Changing an antibody Fv against a carboxypeptidase-like regulatory domain-containing protein

The target, a carboxypeptidase-like regulatory domain-containing protein from Flavobacteriaceae: MKKIVFFLGIFCTFLSYAQNNGTINGNILDLEMNNEPLIMAYVELQNTNIRTETNFHGNFELNNIKPGDYNLVIRYLGYETRIIPVSLKESRQINIVEGLLAKKLDLQETELDIVTKETATEGKFGAKK

The starting antibody Fv: VH: QVQLQESGPGLVAPSQSLSITCTVSGFSLTSSNLNWVRQPPGKGLEWLGMIVKHGKTSYNSALKSRLSISKDNSKSQVFLKMNSLHTDDTARYYCARAGSLGFEYWGQGTTVTVSS VL: DIVLTQSPASLSASVGETVTITCRASGNISNYLAWYQQKQGKSPQLLVYYASNLVDGVPSRFSGSGSGTQYSLKINSLQPDDFGSYYCQHTGDLQGTFGGGTKLEIK

Modelled complex:
Amino acid sequence: MKKIVFFLGIFCTFLSYAQNNGTINGNILDLEMNNEPLIMAYVELQNTNIRTETNFHGNFELNNIKPGDYNLVIRYLGYETRIIPVSLKESRQINIVEGLLAKKLDLQETELDIVTKETATEGKFGAKK
Amino acid sequence: QVQLQESGPGLVAPSQSLSITCTVSGFSLTSSNLNWVRQPPGKGLEWLGMIVKHGKTSYNSALKSRLSISKDNSKSQVFLKMNSLHTDDTARYYCARAGSLGFEYWGQGTTVTVSS
Amino acid sequence: DIVLTQSPASLSASVGETVTITCRASGNISNYLAWYQQKQGKSPQLLVYYASNLVDGVPSRFSGSGSGTQYSLKINSLQPDDFGSYYCQHTGDLQGTFGGGTKLEIK
């Protein structure tokens, strides 16, 4: 009887701690393609292990976030990375709608490699990183 | 005019590999998300996987070990490969373009029969 | 992984009737649900996205509804062109799961 009561006390303390966490959700749009959703865009809270990818609607959800100040990082290959400061309070839900723009003067790496190889036949390596 | 056309082998023996090509026109693969969906005879639709515009893939978790999706942007082609075929893989295979609303454009599909 | 269960599996109805097809998810899918129509011998066509939004050009006699784990497609005043199969799809994760389908046949 007393052992069961002691165990329940520890369990209740754990549950109270978890109730303070918040949520960040949102929608990531392709500003190059008439605000189409960006599917599988990478979304993370910088310097944490909290990360996800956007779904078929460009939507994401990050759950179980301790209150605090964070940088929300949104990445998509060939697009400019967005970094958004967010301040999350206890048991709050923040909704973010952001658009990404493609990088300017974005030469295809294959086309650049071909030109580099043709121009620098004397060079040892034509590829960058 | 947006068009998608699947091309596959028709008949394949069990334990071999399946390769299907989706050739697209009227849009660019560098700005589009392509999906593979199959339908066994007389049965429902099954999503197989997707390749998004930047080349990343997602697969049906039940089939992931046997699936590979790739593309060639310059040829306007998306490829589905499935290994270790079984007779249950007999189906009509579709490619579909995902847009802002869902799978808005579908090919006519190609039938693949897996039989000894 | 989310499992979608459609009911009924098949349904017979007459032109002019109203029918309702249901899609039940094994967990909350937060309205990330699409509906497709497939006429016999044809490719699927998107009807509804995000549970309740009709695609442009879909007749207003179609309506989607639901929330959480329970969703429905209602077809008022059936027309001959409405007979075929209907599928729900979960769009809230990167698994693209379809329901098992509902075949709507003319009585």

Binder residues are marked VH or VL and numbered sequentially along each chain, not by an antibody scheme. All structures and binding changes here are a computational model's predictions, not observations.

The site has a hydrophobic center, target I39, M40 and F56, covered by residues including VH W47, M50, V52 and F103 and VL L94. Around it, VH K53 and K56 form salt bridges with target D30 and E53, respectively, while VL Y32 and T91 hydrogen-bond to target N59 and H57. Each round starts from the best design so far and is compared with it.

Round 1 tries VH V52→T/K53→F/H54→N. The valine rests on target I39 and M40, the lysine pairs with target D30, and the histidine hydrogen-bonds to target Y76. The design ranks far lower and is dropped. It has no reliable modelled pose, so contacts cannot show which change is responsible.

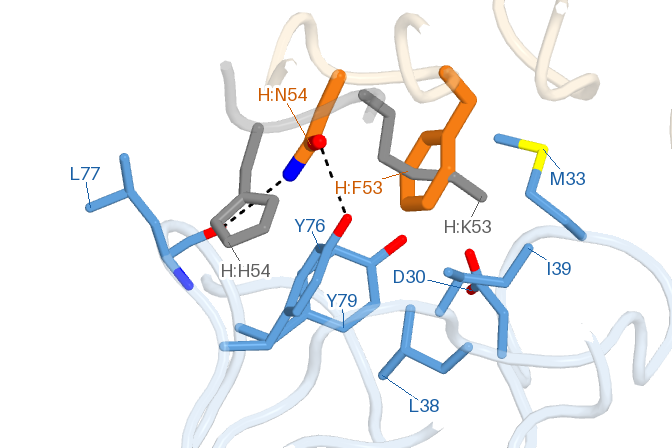
VH K53→F/H54→N near target D30, Y76 and L77, with old side chains gray, new ones orange and target residues blue. Throughout, dashed lines are the polar contacts of just the one model drawn; a bond that most other predictions lack is treated as absent in the text.

Round 2 combines VH G99→N/L101→V with VL L94→K. The VH residues only graze target P37 and H57, while VL L94 lies against target M40 and N55. Predicted affinity falls. The lysine gains a salt bridge to target E53 but leaves N55. A charge beside the hydrophobic center may cost more than it earns, though the VH changes could also be responsible.

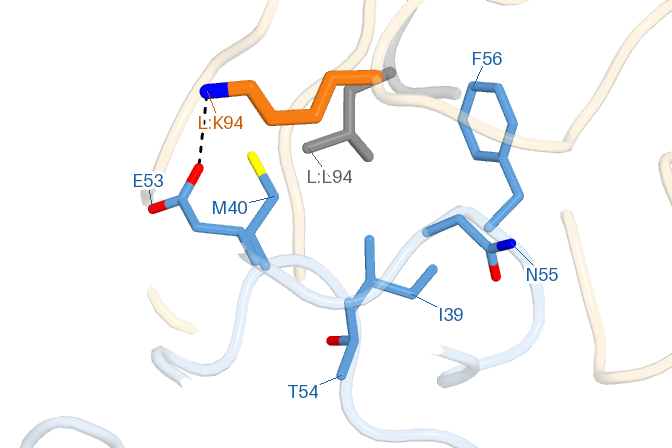
VL L94→K with target M40, E53 and N55.

Round 3 makes VH V52→R alone, replacing the valine on target I39 and M40. Computed binding goes down sharply. The model cannot place the binder with confidence, probably because a long, charged side chain fits poorly against this nonpolar patch.

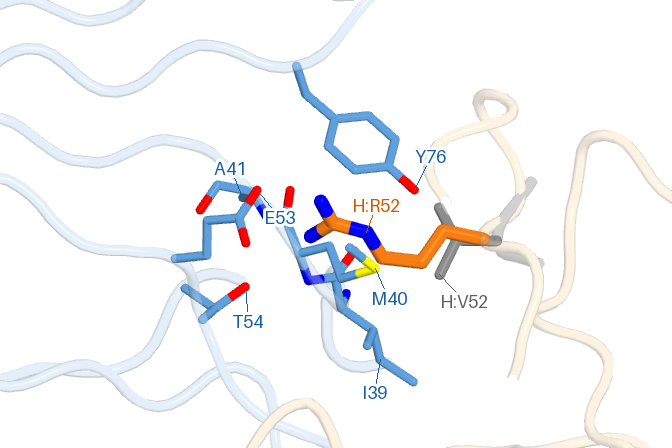
VH V52→R laid onto the earlier pose, near target I39, M40 and E53.

Round 4 tests VH V52→I/S100→F with VL G96→E. Besides the valine's contacts with target I39 and M40, the serine brushes target E36 and P37, and the glycine just reaches target F56. The set is predicted to be very harmful. No dependable pose emerges, so even the modest step to isoleucine cannot be judged separately.

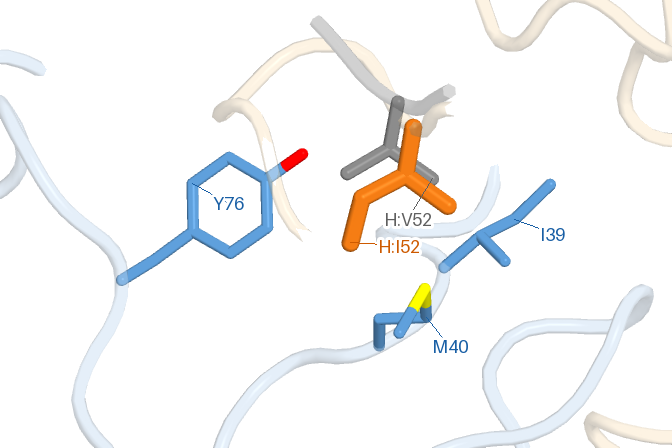
VH V52→I laid onto the earlier pose, beside target I39, M40 and Y76.

Round 5 makes VH L101→E, where leucine has only a glancing contact with target H57. The change is predicted to be harmless but no help, and is not kept. Glutamate makes equally little contact, suggesting a peripheral position where a charge can stay in water.

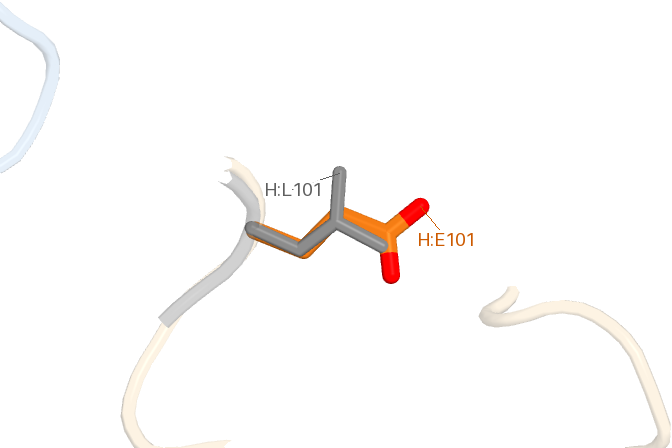
VH L101→E, with the old binder laid onto the new pose and no target residue close enough to draw.

Round 6 tries VL G96→Y, at the glycine lying just within reach of target F56. Predicted affinity falls steeply. The pose becomes uncertain, plausibly because there is no room for another ring where the binder already surrounds that phenylalanine.

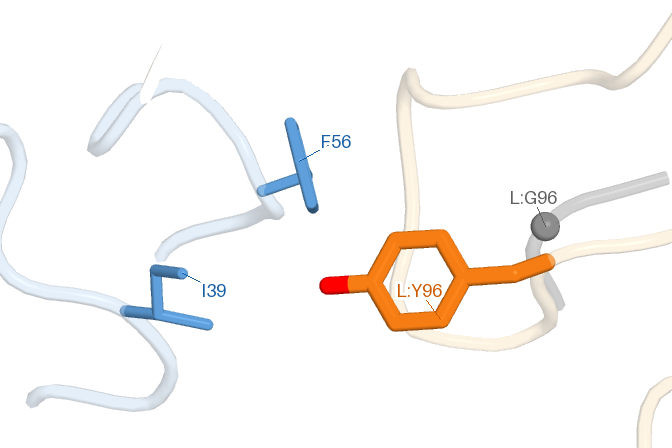
VL G96→Y beside target I39 and F56.

Round 7 takes VH H54→N by itself. The histidine hydrogen-bonds to target Y76 and leans on Y76 and L77. This design ranks higher and becomes the best design so far. Asparagine keeps both neighbors but bonds to the target L77 backbone instead, while VH K53 trades its contact with target Y76 for a salt bridge to target E36. The smaller amide may let this loop settle more favorably.

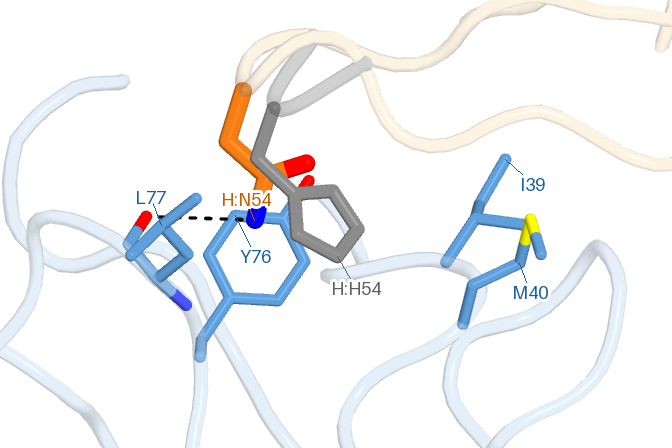
VH H54→N next to target Y76 and L77.

Round 8 makes VH A98→L, at an alanine that scarcely reaches target I39. Computed binding goes up, and the change is carried forward with VH N54. Leucine presses against target I39 and F56, and VL L94 now meets target F56 too. The larger nonpolar side chain probably fills spare space over the hydrophobic center.

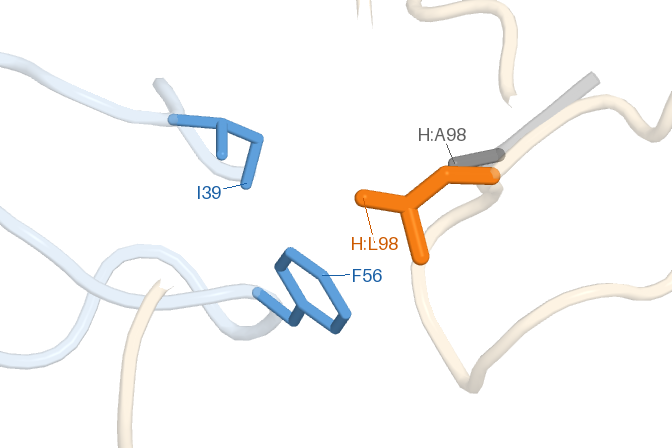
VH A98→L with target I39 and F56.

Round 9 joins VH V52→M/K56→I to VL T91→S. The valine covers target I39 and M40, the lysine touches target M40 and pairs with E53, and the threonine contacts target F56 and hydrogen-bonds to H57. The result ranks far lower. With no trustworthy pose, crowding, a lost salt bridge and a missing methyl group all remain possible causes.

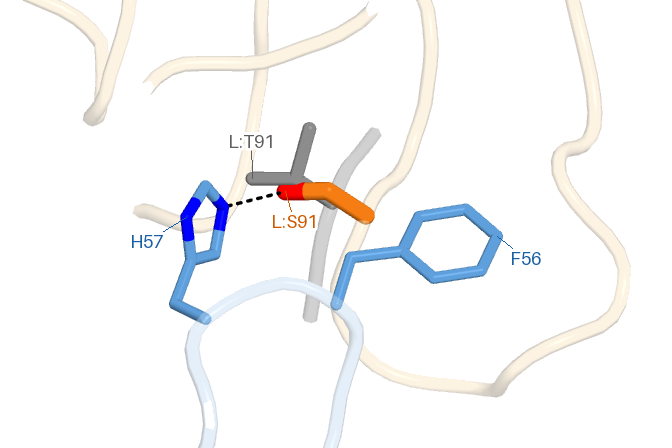
VL T91→S near target F56 and H57.

Round 10 tries VH K56→S/S100→P with VL L94→F. The lysine bridges to target E53, the serine skims target E36, P37 and H57, and the leucine contacts target M40, E53, N55 and F56. Predicted affinity falls a long way. Proline and phenylalanine both sit against the target, but VH S56 loses the salt bridge and most contact with target M40. Added packing may fail to offset that loss, or may itself bring strain.

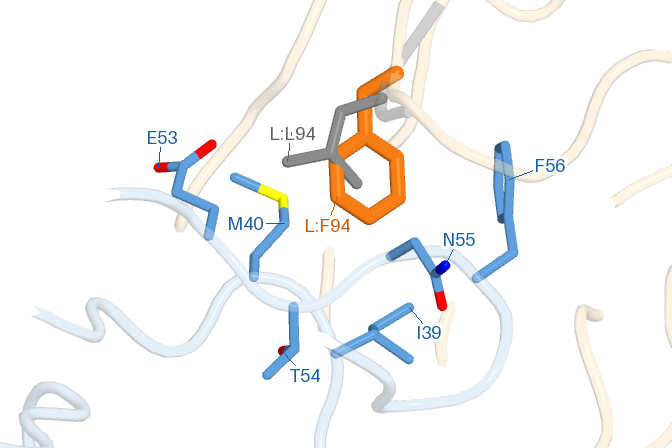
VL L94→F among target I39, M40, N55 and F56, with the old binder laid onto the new pose.

Round 11 makes VH N54→H, replacing the asparagine that touches target Y76 and bonds to the L77 backbone. Computed binding goes down, so asparagine stays. Histidine resumes its bond to target Y76. As in round 7, the backbone bond seems preferable in these surroundings.

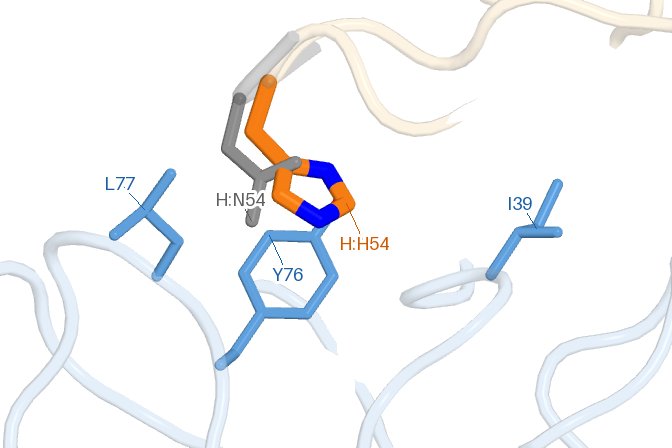
VH N54→H beside target Y76 and L77.

Round 12 tests VL Y50→F/Q89→Y/G92→Q. The tyrosine rests on target H57, while the glutamine and glycine lightly touch target F56 and N55, respectively. The combination is predicted to be harmful. None of the new residues holds a consistent target contact, the binder shifts, and VH N54 loses its backbone bond. That shift may explain the loss, but cannot be assigned to one change.

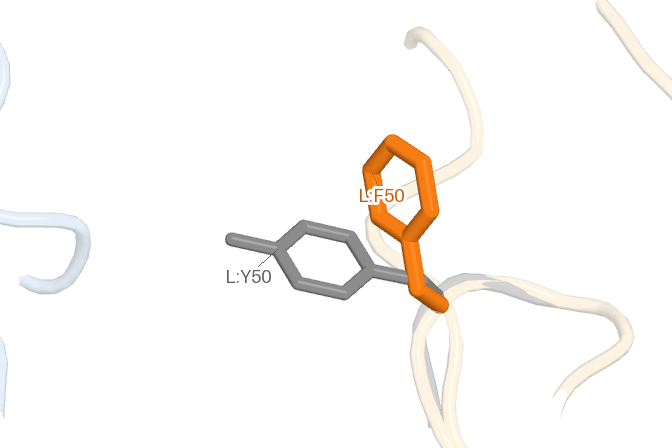
VL Y50→F, with the old binder laid onto the new pose and no target residue near enough to show.

Round 13 makes VH K53→Y, where lysine pairs with target D30 and lies against Y76. The design ranks lower. Tyrosine hydrogen-bonds to target D30 and covers M33, but VH S31 loses target M33, and VH N33 and M50 lose target I39. In this setting, the new contacts apparently do not repay those losses and the missing salt bridge.

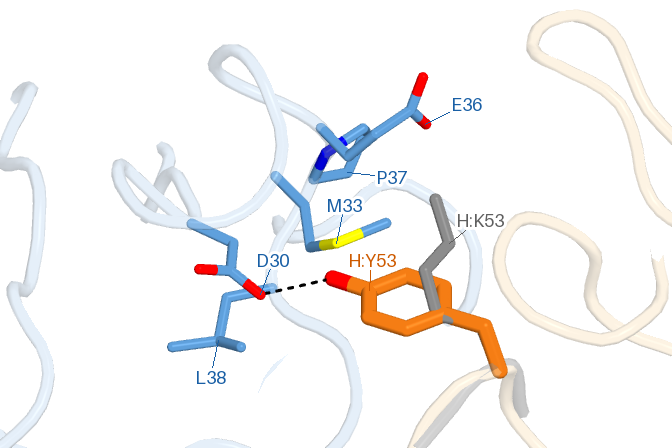
VH K53→Y near target D30, M33 and E36, with the old binder laid onto the new pose.

Round 15 is not needed to see that partial contacts can trade off against each other.

Round 14 combines VH S31→K with VL T91→N/G96→Q. The serine sits on target M33, the threonine holds target F56 and H57, and the glycine grazes target F56. Computed binding drops sharply. All the new residues contact the target, yet VH N33, W47 and M50 lose target I39, F56 and M40, respectively. Crowding at VL 96 would agree with round 6, though it is not isolated here.

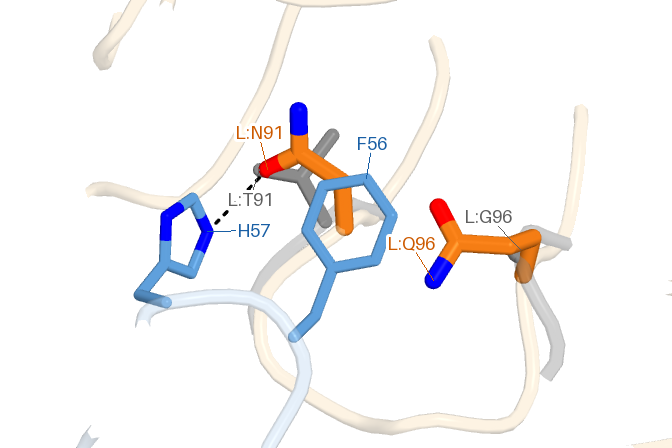
VL T91→N/G96→Q at target F56 and H57, with the old binder laid onto the new pose.

Round 15 brings together VH K53→Y/N54→H and VL G92→Y. The lysine pairs with target D30, the asparagine bonds to the target L77 backbone, and the glycine hardly meets target N55. Predicted affinity rises greatly, and all three changes are kept. VH Y53 hydrogen-bonds to target D30 and lies across M33 and E36, while VH H54 bonds to both target Y76 and Y79. VL Y92 makes a backbone hydrogen bond to target N55, and both rests on and bonds to target E61. Each VH change ranks lower alone, so either the VL tyrosine outweighs them or the changes cooperate. No variant separates these explanations.

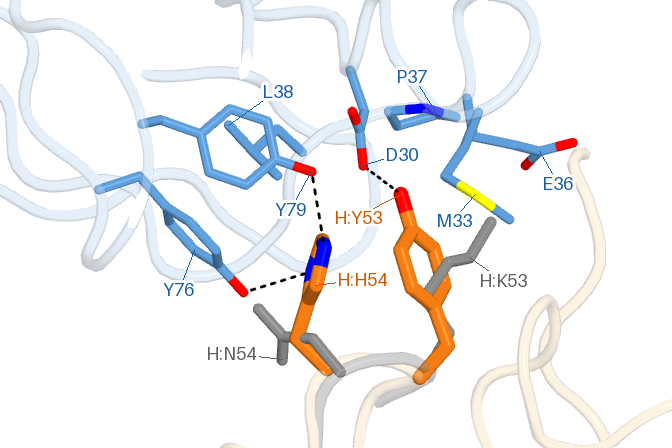
VH K53→Y/N54→H with target D30, M33, E36, Y76 and Y79, the old binder laid onto the new pose.

The round 15 design is the best overall and ranks far higher than the start. It carries VH K53→Y/A98→L and VL G92→Y, with VH 54 back at histidine: VH: QVQLQESGPGLVAPSQSLSITCTVSGFSLTSSNLNWVRQPPGKGLEWLGMIVYHGKTSYNSALKSRLSISKDNSKSQVFLKMNSLHTDDTARYYCARLGSLGFEYWGQGTTVTVSS VL: DIVLTQSPASLSASVGETVTITCRASGNISNYLAWYQQKQGKSPQLLVYYASNLVDGVPSRFSGSGSGTQYSLKINSLQPDDFGSYYCQHTYDLQGTFGGGTKLEIK

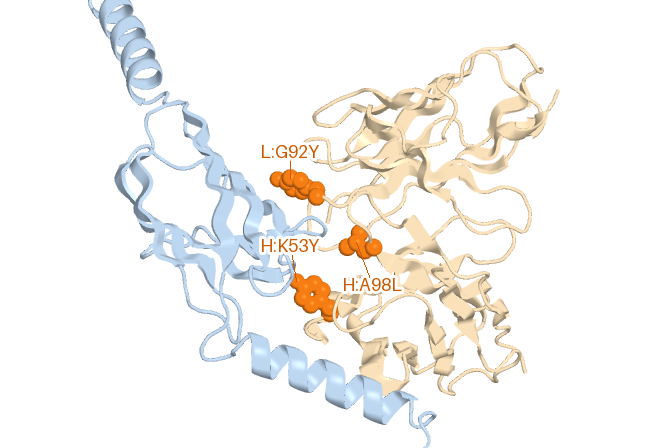
The whole final complex, target pale blue and binder pale orange, with side chains that differ from the start as orange spheres.

The predictions favor a close, largely nonpolar cover over target I39, M40 and F56, supplied by VH W47, M50, V52, L98 and F103 and VL L94. Around it they favor hydrogen-bonding side chains: VL Y32 and T91 at target N59 and H57, VH K56 at the target M40 backbone, and VH Y53, VH H54 and VL Y92 taken as a set. Without the rest of that set, lysine is preferred at VH 53 and asparagine at VH 54.

They argue against arginine at VH 52 and tyrosine at VL 96. Every design altering either position ranks far lower, so valine and glycine are the safer choices. Replacing VH K56, VL T91 or VL L94 also looks risky, although that evidence comes only from combined changes. Above all, the predictions favor adding contacts at the rim while keeping target F56 snugly enclosed.